# Fitting an antibody to a phage tail assembly protein

A glycine ends the chain of this phage tail assembly protein from Pseudomonadota, and the starting antibody Fv closes around it. Beside that glycine lie a basic stretch, leucine-rich helices and several acidic side chains.

Target sequence: MSKQATAEVELDSPIKRDGGDVTTLTLRKPMSGELRGLSLADLLNLEVDAITRVLPRISTPVLTEQEARNMDPADLVACGGEISSFLLPKRLKG

Starting heavy and light chains: VH: QVHLVQSGSELKKPGASVKVSCKASGYSLDDLVIKWVRQAPGQGLEWMGWILPEFNLPAYAQGFTGRFVFSLDTSVDTAFLEISSLKTEDTGIYYCATIYNDDDDDDDDDGKLVSVWGRGTLVTVSS VL: QSVLTQPPSASGTPGQSVNISCSGSSSIIRHLYVYWYQQLPGTAPKLLIYRDNKRQSGVPDRFSGSKSDTSASLAISGLRSEDEADYYCATSPKTGIYTLFGGGTKLTVL

Backbone model:
């Protein structure tokens, strides 16, 4: 049994929560069910709407869509980069 | 090594259409990402978008979502760019390009990235 | 809205070093890969540097790339007349398929 691939993102702007700020997100590689309703092209193009919709499905701690929409843009780009990297076969990465 | 062979120059009038081809050899088109880049005369490089042949999945940069269509004929390993309702500002050189890793474990292997560009297709739109 | 700014021109004499800058509007560039292309007159662009600082096969080591949070730089040492070309930076997520080009820098040697 192999582990699902993951990536960690240290946030420039921690997400505020009761009981302590979230400073790091762990993102897992989305499976096909987690991509339902999302465009692969939009994720690979770092489209904000696609990233903010997929993040709640794959993040630890689990983010709300509201939290994802309110993220600092640099943090959102960092998350989007990791997500898009999961989705493209290694051979096709430039 | 991949080679990208592009079709020859085109001279068109405004309102016409043009279809530029980009034939891949040395590799199956299905195993590539094909990017399209425009360069107007005396101007810089402008990314138009890409197509993933494996999924027949095009994506377009802002400003290229209307009259520009990327397509494929994988039976002859050829990607196409079609521009409809040509305008004089469409005049320029159109490149196809690809980049890929030639190694299974290539996340940090500098010597195995392959970058290939076609030589470009000049499209001139003039009345 | 993402704009990559390059100086429109740069110059140097043979044997000198030159740096060509590429800057973004915020720290977002630190999360993206930076690529550098050389375009000799009348030819297609050629990849020089990928993933911020890695040289493509066949590129001399006098070409080097670096990146900070908001900018990237292409350094060319030991300038030669054949280095006279247009140079473009580009950014992409870690996949390399989405690309945003800078406006280009025309390098004149002597």
């Amino acid at each position: 049994m192999s582990k699902q691939a993951t990536a960690e993102v240290e946030l420039d702007s921690p997400i505020k929560r009761d009981g302590g700020d979230v400073t790091t997100l762990t993102l897992r590689k989305p499976m096909s069910g987690e991509l339902r309703g999302l465009s692969l092209a939009d994720l690979l193009n770092l489209e904000v709407d696609a990233i903010t919709r997929v993040l709640p499905r794959i993040s630890t701690p689990v983010l709300t869509e509201q939290e994802a929409r309110n993220m600092d843009p640099a943090d959102l780009v960092a998350c989007g980069g990791e997500i898009s990297s999961f989705l493209l076969p290694k051979r096709l990465k430039g | 090594q991949v080679h990208l062979v592009q079709s020859g120059s085109e001279l068109k009038k405004p309102g016409a259409s043009v279809k530029v081809s980009c034939k891949a050899s040395g590799y199956s088109l299905d195993d590539l990402v094909i990017k399209w880049v425009r360069q107007a005369p005396g101007q810089g490089l402008e990314w138009m978008g890409w197509i993933l042949p494996e999924f027949n999945l095009p994506a377009y940069a802002q400003g290229f979502t209307g009259r520009f269509v990327f397509s494929l004929d994988t039976s002859v390993d050829t990607a196409f760019l079609e521009i409809s309702s040509l305008k004089t500002e469409d005049t320029g050189i159109y490149y196809c390009a690809t980049i890929y890793n030639d190694d299974d474990d290539d996340d940090d292997d500098d010597g195995k990235l392959v970058s290939v560009w076609g030589r470009g297709t000049l499209v001139t739109v003039s009345s | 809205q993402s704009v990559l700014t390059q100086p429109p021109s740069a110059s140097g004499t043979p044997g000198q070093s030159v740096n060509i800058s590429c800057s973004g509007s915020s720290s977002i560039i630190r999360h993206l890969y930076v690529y550098w292309y050389q375009q000799l007159p009348g030819t297609a662009p050629k990849l020089l540097i990928y993933r911020d600082n890695k040289r493509q096969s066949g590129v001399p080591d006098r070409f080097s790339g670096s990146k900070s949070d908001t900018s990237a730089s292409l350094a060319i040492s030991g300038l030669r007349s054949e280095d006279e070309a247009d140079y473009y930076c580009a950014t992409s997520p870690k996949t390399g398929i989405y690309t945003l080009f800078g406006g280009g820098t025309k390098l004149t040697v002597l």

Nothing here is measured: structures and binding effects alike are computational predictions. Numbering is sequential along each chain, rather than following an antibody scheme. Each mutant is made from, and compared with, the best design so far, called the incumbent.

## Light-chain K94L and G96T

Problem: Light-chain K94 forms a salt bridge with target E82, and light-chain G96 grazes the terminal glycine, G94. What follows from K94L with G96T?

Solution: The mutant ranks about level, so the incumbent stays. Leucine rests against target E82 and makes a backbone hydrogen bond with G94, while threonine hydrogen-bonds to target L92. Such gains may offset the lost salt bridge.

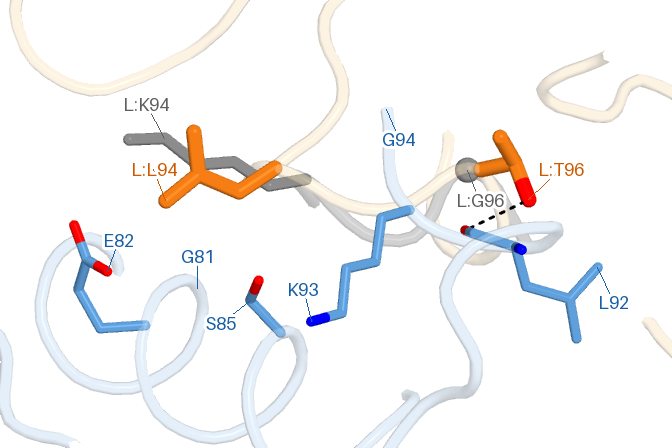
Light-chain K94L and G96T near target E82, L92 and G94, with old side chains gray, new ones orange and target residues blue. Dashes in these pictures mark polar contacts in a single prediction; some don't hold up in repeat predictions, and the text doesn't count them.

## Light-chain R51Y

Problem: Light-chain R51 hydrogen-bonds to the backbone of target G94. How does R51Y compare?

Solution: It is predicted to bind worse. Tyrosine bonds to the backbone of target K93 and G94, but heavy-chain contacts with target R91 and L92 lapse. Arginine's positive charge may better suit the end of a chain.

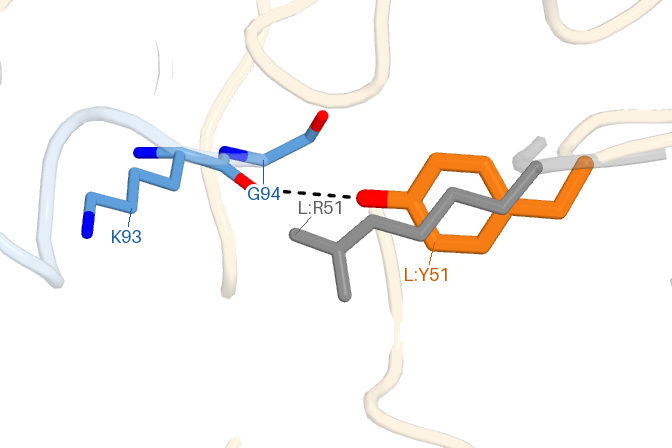
Light-chain R51Y beside target K93 and G94.

## Heavy-chain D104E, light-chain R30E and P93Y

Problem: Heavy-chain D104 skims target K90, light-chain R30 pairs with target D12, and light-chain P93 lies against target L46. What do D104E, R30E and P93Y do together?

Solution: The predicted effect is negative. Tyrosine adds contact with target V77, and heavy-chain E104 finds no lasting partner. Light-chain E30 puts a negative charge beside target D12, a plausible but unisolated cause.

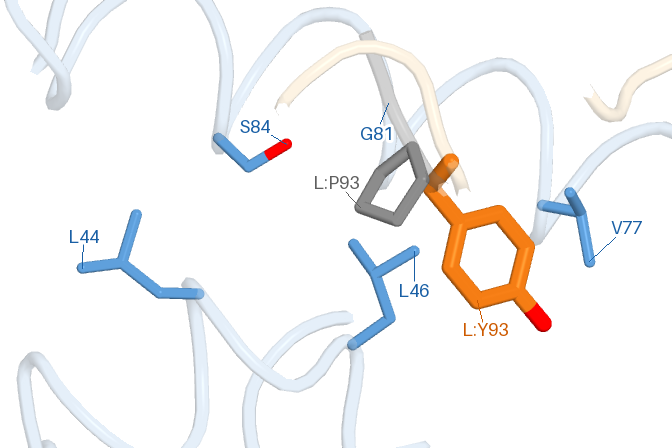
Light-chain P93Y near target L46 and V77.

## Heavy-chain D106F, light-chain T95I and Y98L

Problem: Heavy-chain D106 brushes target K90. Light-chain T95 meets target S84 and L88 and shares a backbone hydrogen bond with G94, while light-chain Y98 contacts target N45. Where do D106F, T95I and Y98L lead?

Solution: The mutant ranks worse. Phenylalanine settles against target K90, leucine moves to L46, and isoleucine adds S85 and K93 but loses the G94 bond. The added packing apparently does not repay what is given up.

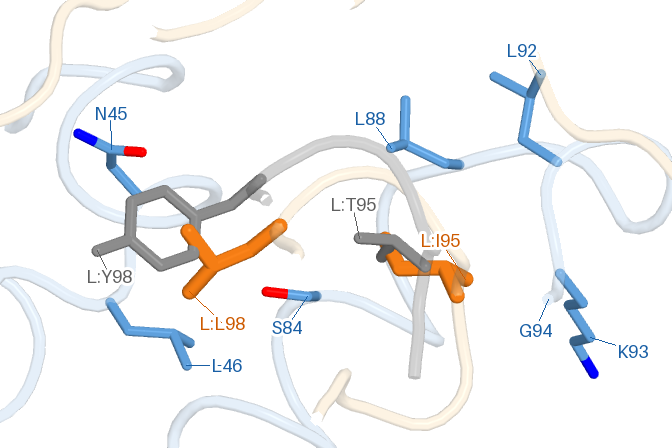
Light-chain T95I and Y98L near target N45, L46, S84 and L88.

## Heavy-chain V33F, D106Y and L113Q

Problem: Heavy-chain V33 contacts target L92, heavy-chain D106 brushes target K90, and heavy-chain L113 lies against target G94. What comes of V33F, D106Y and L113Q?

Solution: This is a far poorer predicted binder. No reliable arrangement of the complex emerges, so contacts cannot explain it. Crowding by phenylalanine is one possibility.

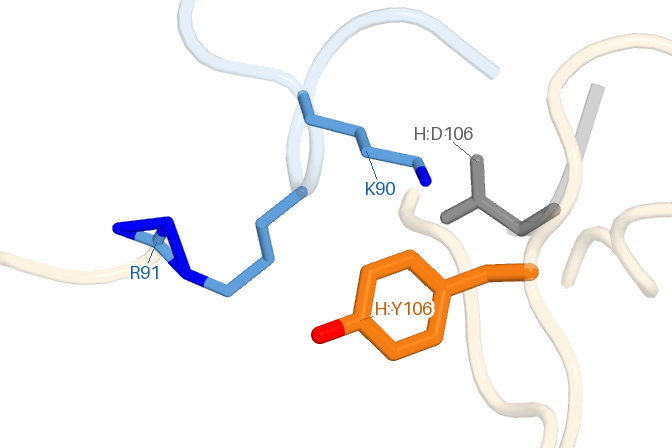
Heavy-chain D106Y with target K90 and R91.

## Heavy-chain V33L

Problem: Heavy-chain V33 sits against target L92. What does the slightly larger side chain of V33L do?

Solution: The ranking hardly moves, and valine stays. Leucine only skims target L88 and L92, suggesting that snug packing here is not critical.

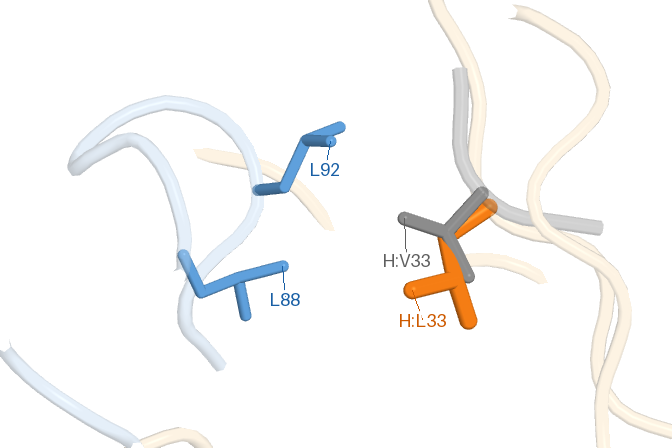
Heavy-chain V33L near target L88 and L92.

## Heavy-chain D31M and W50Y, light-chain I97D

Problem: Heavy-chain D31 pairs with target R91. Heavy-chain W50 covers target A41, L44 and N45, hydrogen-bonding to the last, and light-chain I97 meets target L44 and L88. How do D31M, W50Y and I97D fare?

Solution: The mutant is predicted to bind far worse, and its placement is uncertain. Removing a salt bridge, shrinking a ring and putting a charge among leucines could each contribute.

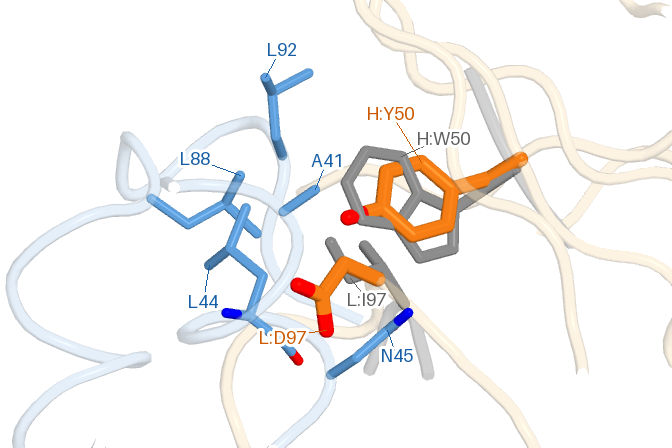
Heavy-chain W50Y and light-chain I97D, laid onto the earlier design's pose near target L44, N45 and L88.

## Heavy-chain V33I, light-chain Y35R and Y98R

Problem: Heavy-chain V33 contacts target L92, light-chain Y35 bonds to the target G94 backbone, and light-chain Y98 touches target N45. What about V33I, Y35R and Y98R?

Solution: The predicted effect is neutral, and the incumbent remains. Isoleucine keeps target L92. Light-chain R35 loses the G94 bond, while light-chain R98 gains one to the N45 backbone, perhaps an even trade.

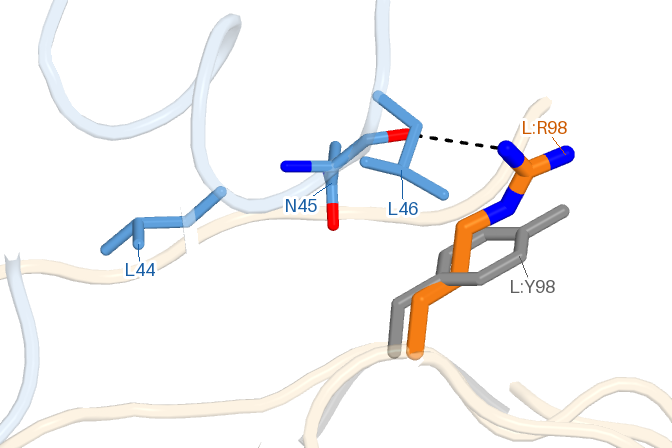
Light-chain Y98R beside target L44, N45 and L46.

## Light-chain Y98V

Problem: Light-chain Y98 leans on target N45. What happens when Y98V shrinks it?

Solution: The mutant ranks better and becomes the incumbent. Valine still touches target N45. Heavy-chain W50 stops packing against that asparagine, but heavy-chain A59 now meets it and the heavy-chain Y60 backbone hydrogen-bonds to it. Light-chain S27 also bonds to target D12. The smaller side chain may let N45 settle more comfortably between the chains.

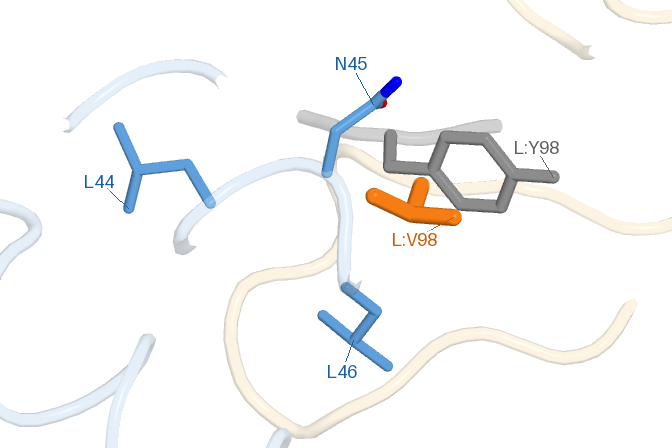
Light-chain Y98V beside target L44, N45 and L46.

## Heavy-chain A59L and D105K, light-chain G96I

Problem: Heavy-chain A59 touches target N45, heavy-chain D105 has no consistent partner, and light-chain G96 grazes target G94. What results from A59L, D105K and G96I?

Solution: They give a poorer predicted binder. The antibody shifts, with leucine on target A41 and L44, isoleucine on S84, S85 and L88, and lysine just reaching K90. Heavy-chain W50 and L57 lose target A41, so the new bulk may displace useful packing.

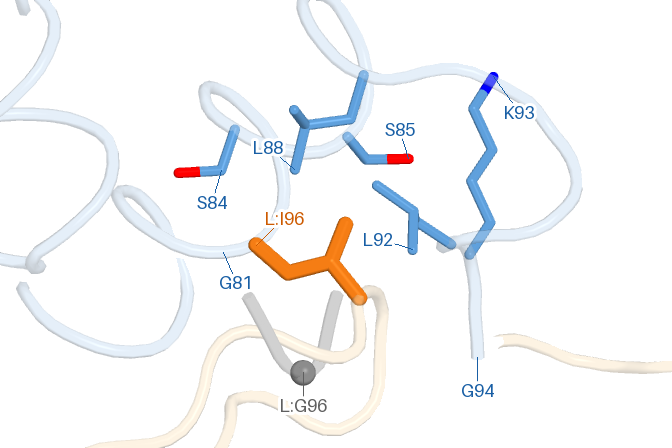
Light-chain G96I near target S84, S85 and L88, with the old binder laid onto the new pose.

## Heavy-chain F55W

Problem: Heavy-chain F55 makes no persistent contact with the target. What does F55W change?

Solution: The mutant ranks about the same and is not kept. Tryptophan reaches target L44, but that contact alone seems to add little.

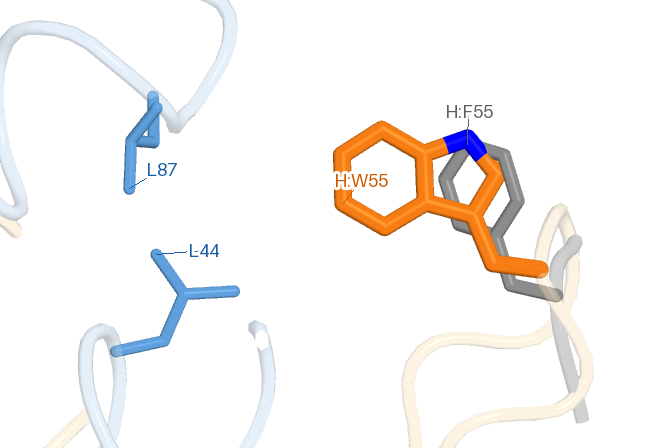
Heavy-chain F55W near target L44 and L87.

## Heavy-chain Y27W and Y100Q, light-chain G96R

Problem: Heavy-chain Y27 lies against target R91 and hydrogen-bonds to it. Heavy-chain Y100 skims target R91 and K93, and light-chain G96 grazes target G94. How do Y27W, Y100Q and G96R compare?

Solution: The predicted effect is strongly negative. Tryptophan loses target R91, glutamine only brushes R91 and L92, and arginine bonds to the R91 and K93 backbone. Heavy-chain I99 and L113 and light-chain T95 lose contacts with target G94, suggesting that the terminus is unseated.

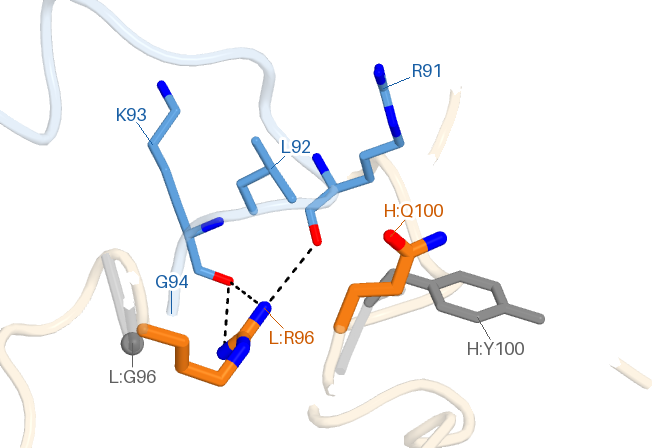
Light-chain G96R and heavy-chain Y100Q beside target R91, L92, K93 and G94.

## Heavy-chain Y27H and light-chain H31R

Problem: Heavy-chain Y27 holds target R91, and light-chain H31 rests on target A78. What follows from Y27H with H31R?

Solution: The pair is predicted to bind better, and both enter the incumbent. Heavy-chain H27 lets go of target R91. Arginine keeps target A78, forms salt bridges with D12 and D75, and hydrogen-bonds to the E10 backbone. Matching this acidic patch is the likely benefit, though neither substitution is tested alone.

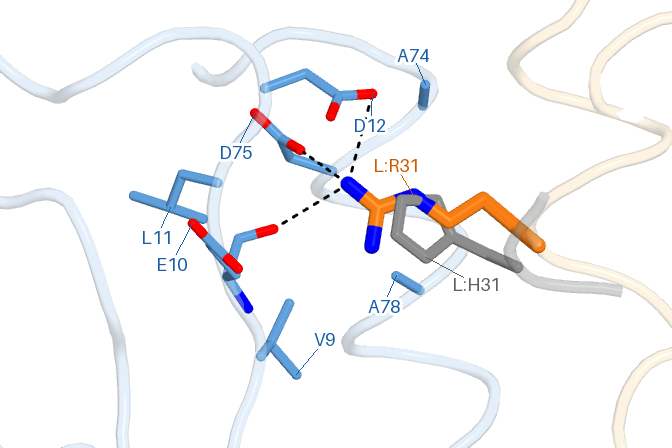
Light-chain H31R among target E10, D12, D75 and A78.

## Heavy-chain N101I, light-chain R31H and V98Y

Problem: Heavy-chain N101 hydrogen-bonds along the backbone of target K90, R91 and K93. Light-chain R31 bridges target D12 and D75, and light-chain V98 touches target N45. Where do N101I and the reversions R31H and V98Y lead?

Solution: The mutant ranks far worse. Isoleucine keeps a backbone bond with target K93 and touches G94, and tyrosine contacts N45. Histidine meets target A74 and A78 without salt bridges. Undoing earlier gains probably contributes, leaving isoleucine's share unknown.

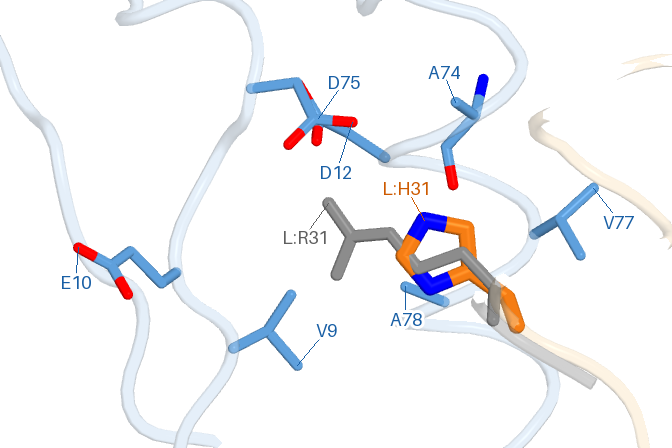
Light-chain R31H near target D12, A74, D75 and A78.

## Heavy-chain D103E and light-chain R31L

Problem: Heavy-chain D103 brushes target K90, while light-chain R31 engages target E10, D12, D75 and A78. What do D103E and R31L do?

Solution: Predicted binding is far worse. Glutamate has no stable contact, and leucine retains only target A78. Since the aspartate contributed little contact, losing arginine's polar network is the likelier cause.

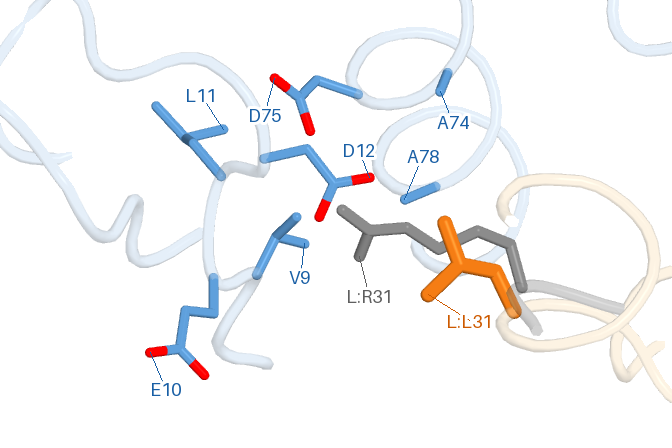
Light-chain R31L near target E10, D12, D75 and A78.

## Heavy-chain E54I, F55W and N101R

Problem: Heavy-chain E54 and F55 lack lasting partners, while heavy-chain N101 bonds to the backbone of target K90, R91 and K93. What comes of E54I, F55W and N101R?

Solution: This better predicted binder becomes the incumbent. Tryptophan lies against target L40 and P89, isoleucine skims R91 and L92, and arginine gives up the backbone bonds for glancing contact. Hydrophobic packing may help, but F55W alone was neutral earlier, and the contacts do not clearly explain the gain.

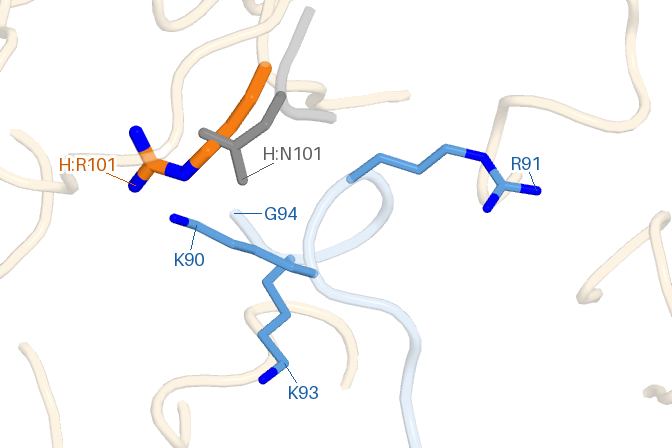
Heavy-chain N101R near target K90, R91, K93 and G94.

## Heavy-chain I54G, light-chain S26F and K94Y

Problem: Heavy-chain I54 skims target R91 and L92, and light-chain S26 grazes target D12. Light-chain K94 pairs with target E82 and touches S85. How do I54G, S26F and K94Y fare?

Solution: The mutant ranks worse. Glycine and phenylalanine hold no contacts, and tyrosine meets target E82 without a salt bridge. That loss may matter, but the earlier mutant containing K94L tolerated it, so the cause remains open.

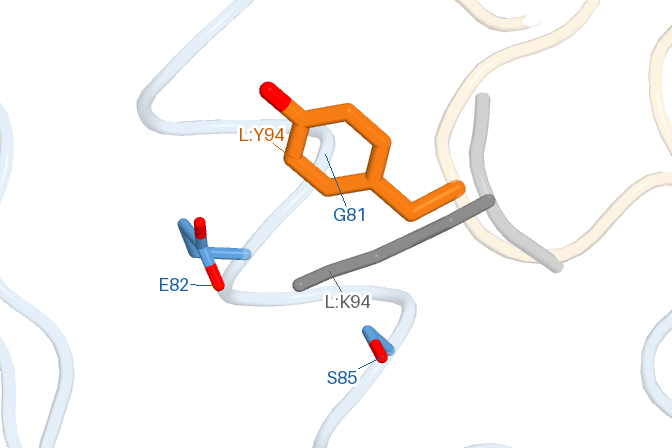
Light-chain K94Y near target G81, E82 and S85.

## Heavy-chain L32W

Problem: Heavy-chain L32 only just reaches target L92. What does L32W change?

Solution: Predicted binding is essentially unchanged, and leucine stays. Tryptophan also merely brushes target L92, so its extra surface probably goes unused.

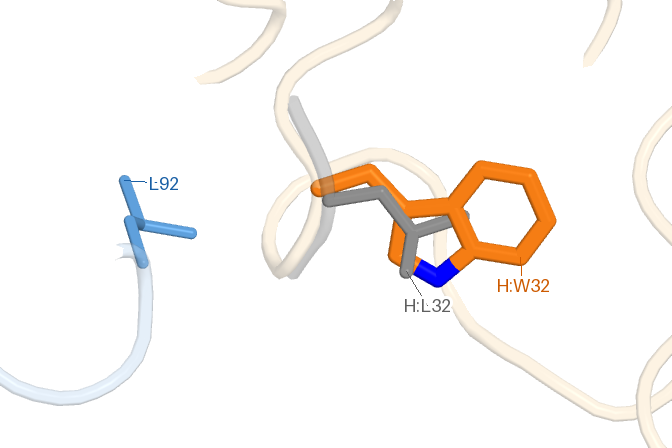
Heavy-chain L32W near target L92.

## The resulting design

The best design carries heavy-chain Y27H, E54I, F55W and N101R with light-chain H31R and Y98V. It ranks far better than the start, and its interface is modelled with confidence.

Final sequences: VH: QVHLVQSGSELKKPGASVKVSCKASGHSLDDLVIKWVRQAPGQGLEWMGWILPIWNLPAYAQGFTGRFVFSLDTSVDTAFLEISSLKTEDTGIYYCATIYRDDDDDDDDDGKLVSVWGRGTLVTVSS VL: QSVLTQPPSASGTPGQSVNISCSGSSSIIRRLYVYWYQQLPGTAPKLLIYRDNKRQSGVPDRFSGSKSDTSASLAISGLRSEDEADYYCATSPKTGIVTLFGGGTKLTVL

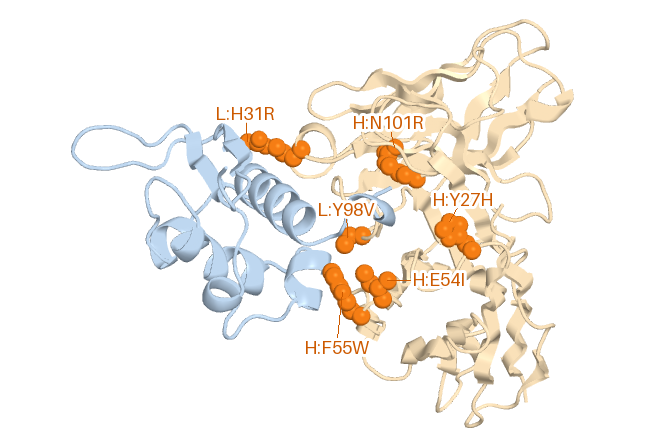
The final complex, with the target pale blue, the binder pale orange and side chains that differ from the start as orange spheres.

## What the target wants

The predictions favor positive charge at the acidic patch: light-chain R31 against target D12 and D75, with light-chain R30 also pairing with D12. They favor a compact valine at light-chain 98 beside target N45.

Hydrophobic side chains cover the helices, with heavy-chain W50, W55 and L57 over target L40, A41 and L44, and heavy-chain L52 and light-chain I97 on target L88. The target's tail is held by heavy-chain D31 at R91 and, at G94, by hydrogen bonds from light-chain Y35, R51 and T95 and packing from heavy-chain I99 and L113. Of these tail contacts, only light-chain R51 is tested alone, and arginine is preferred to tyrosine.

The predictions argue against an acid facing target D12, a charge among the leucines, and bulky side chains at light-chain 96, although each warning comes from combined substitutions. Extra contacts alone do not ensure better predicted binding.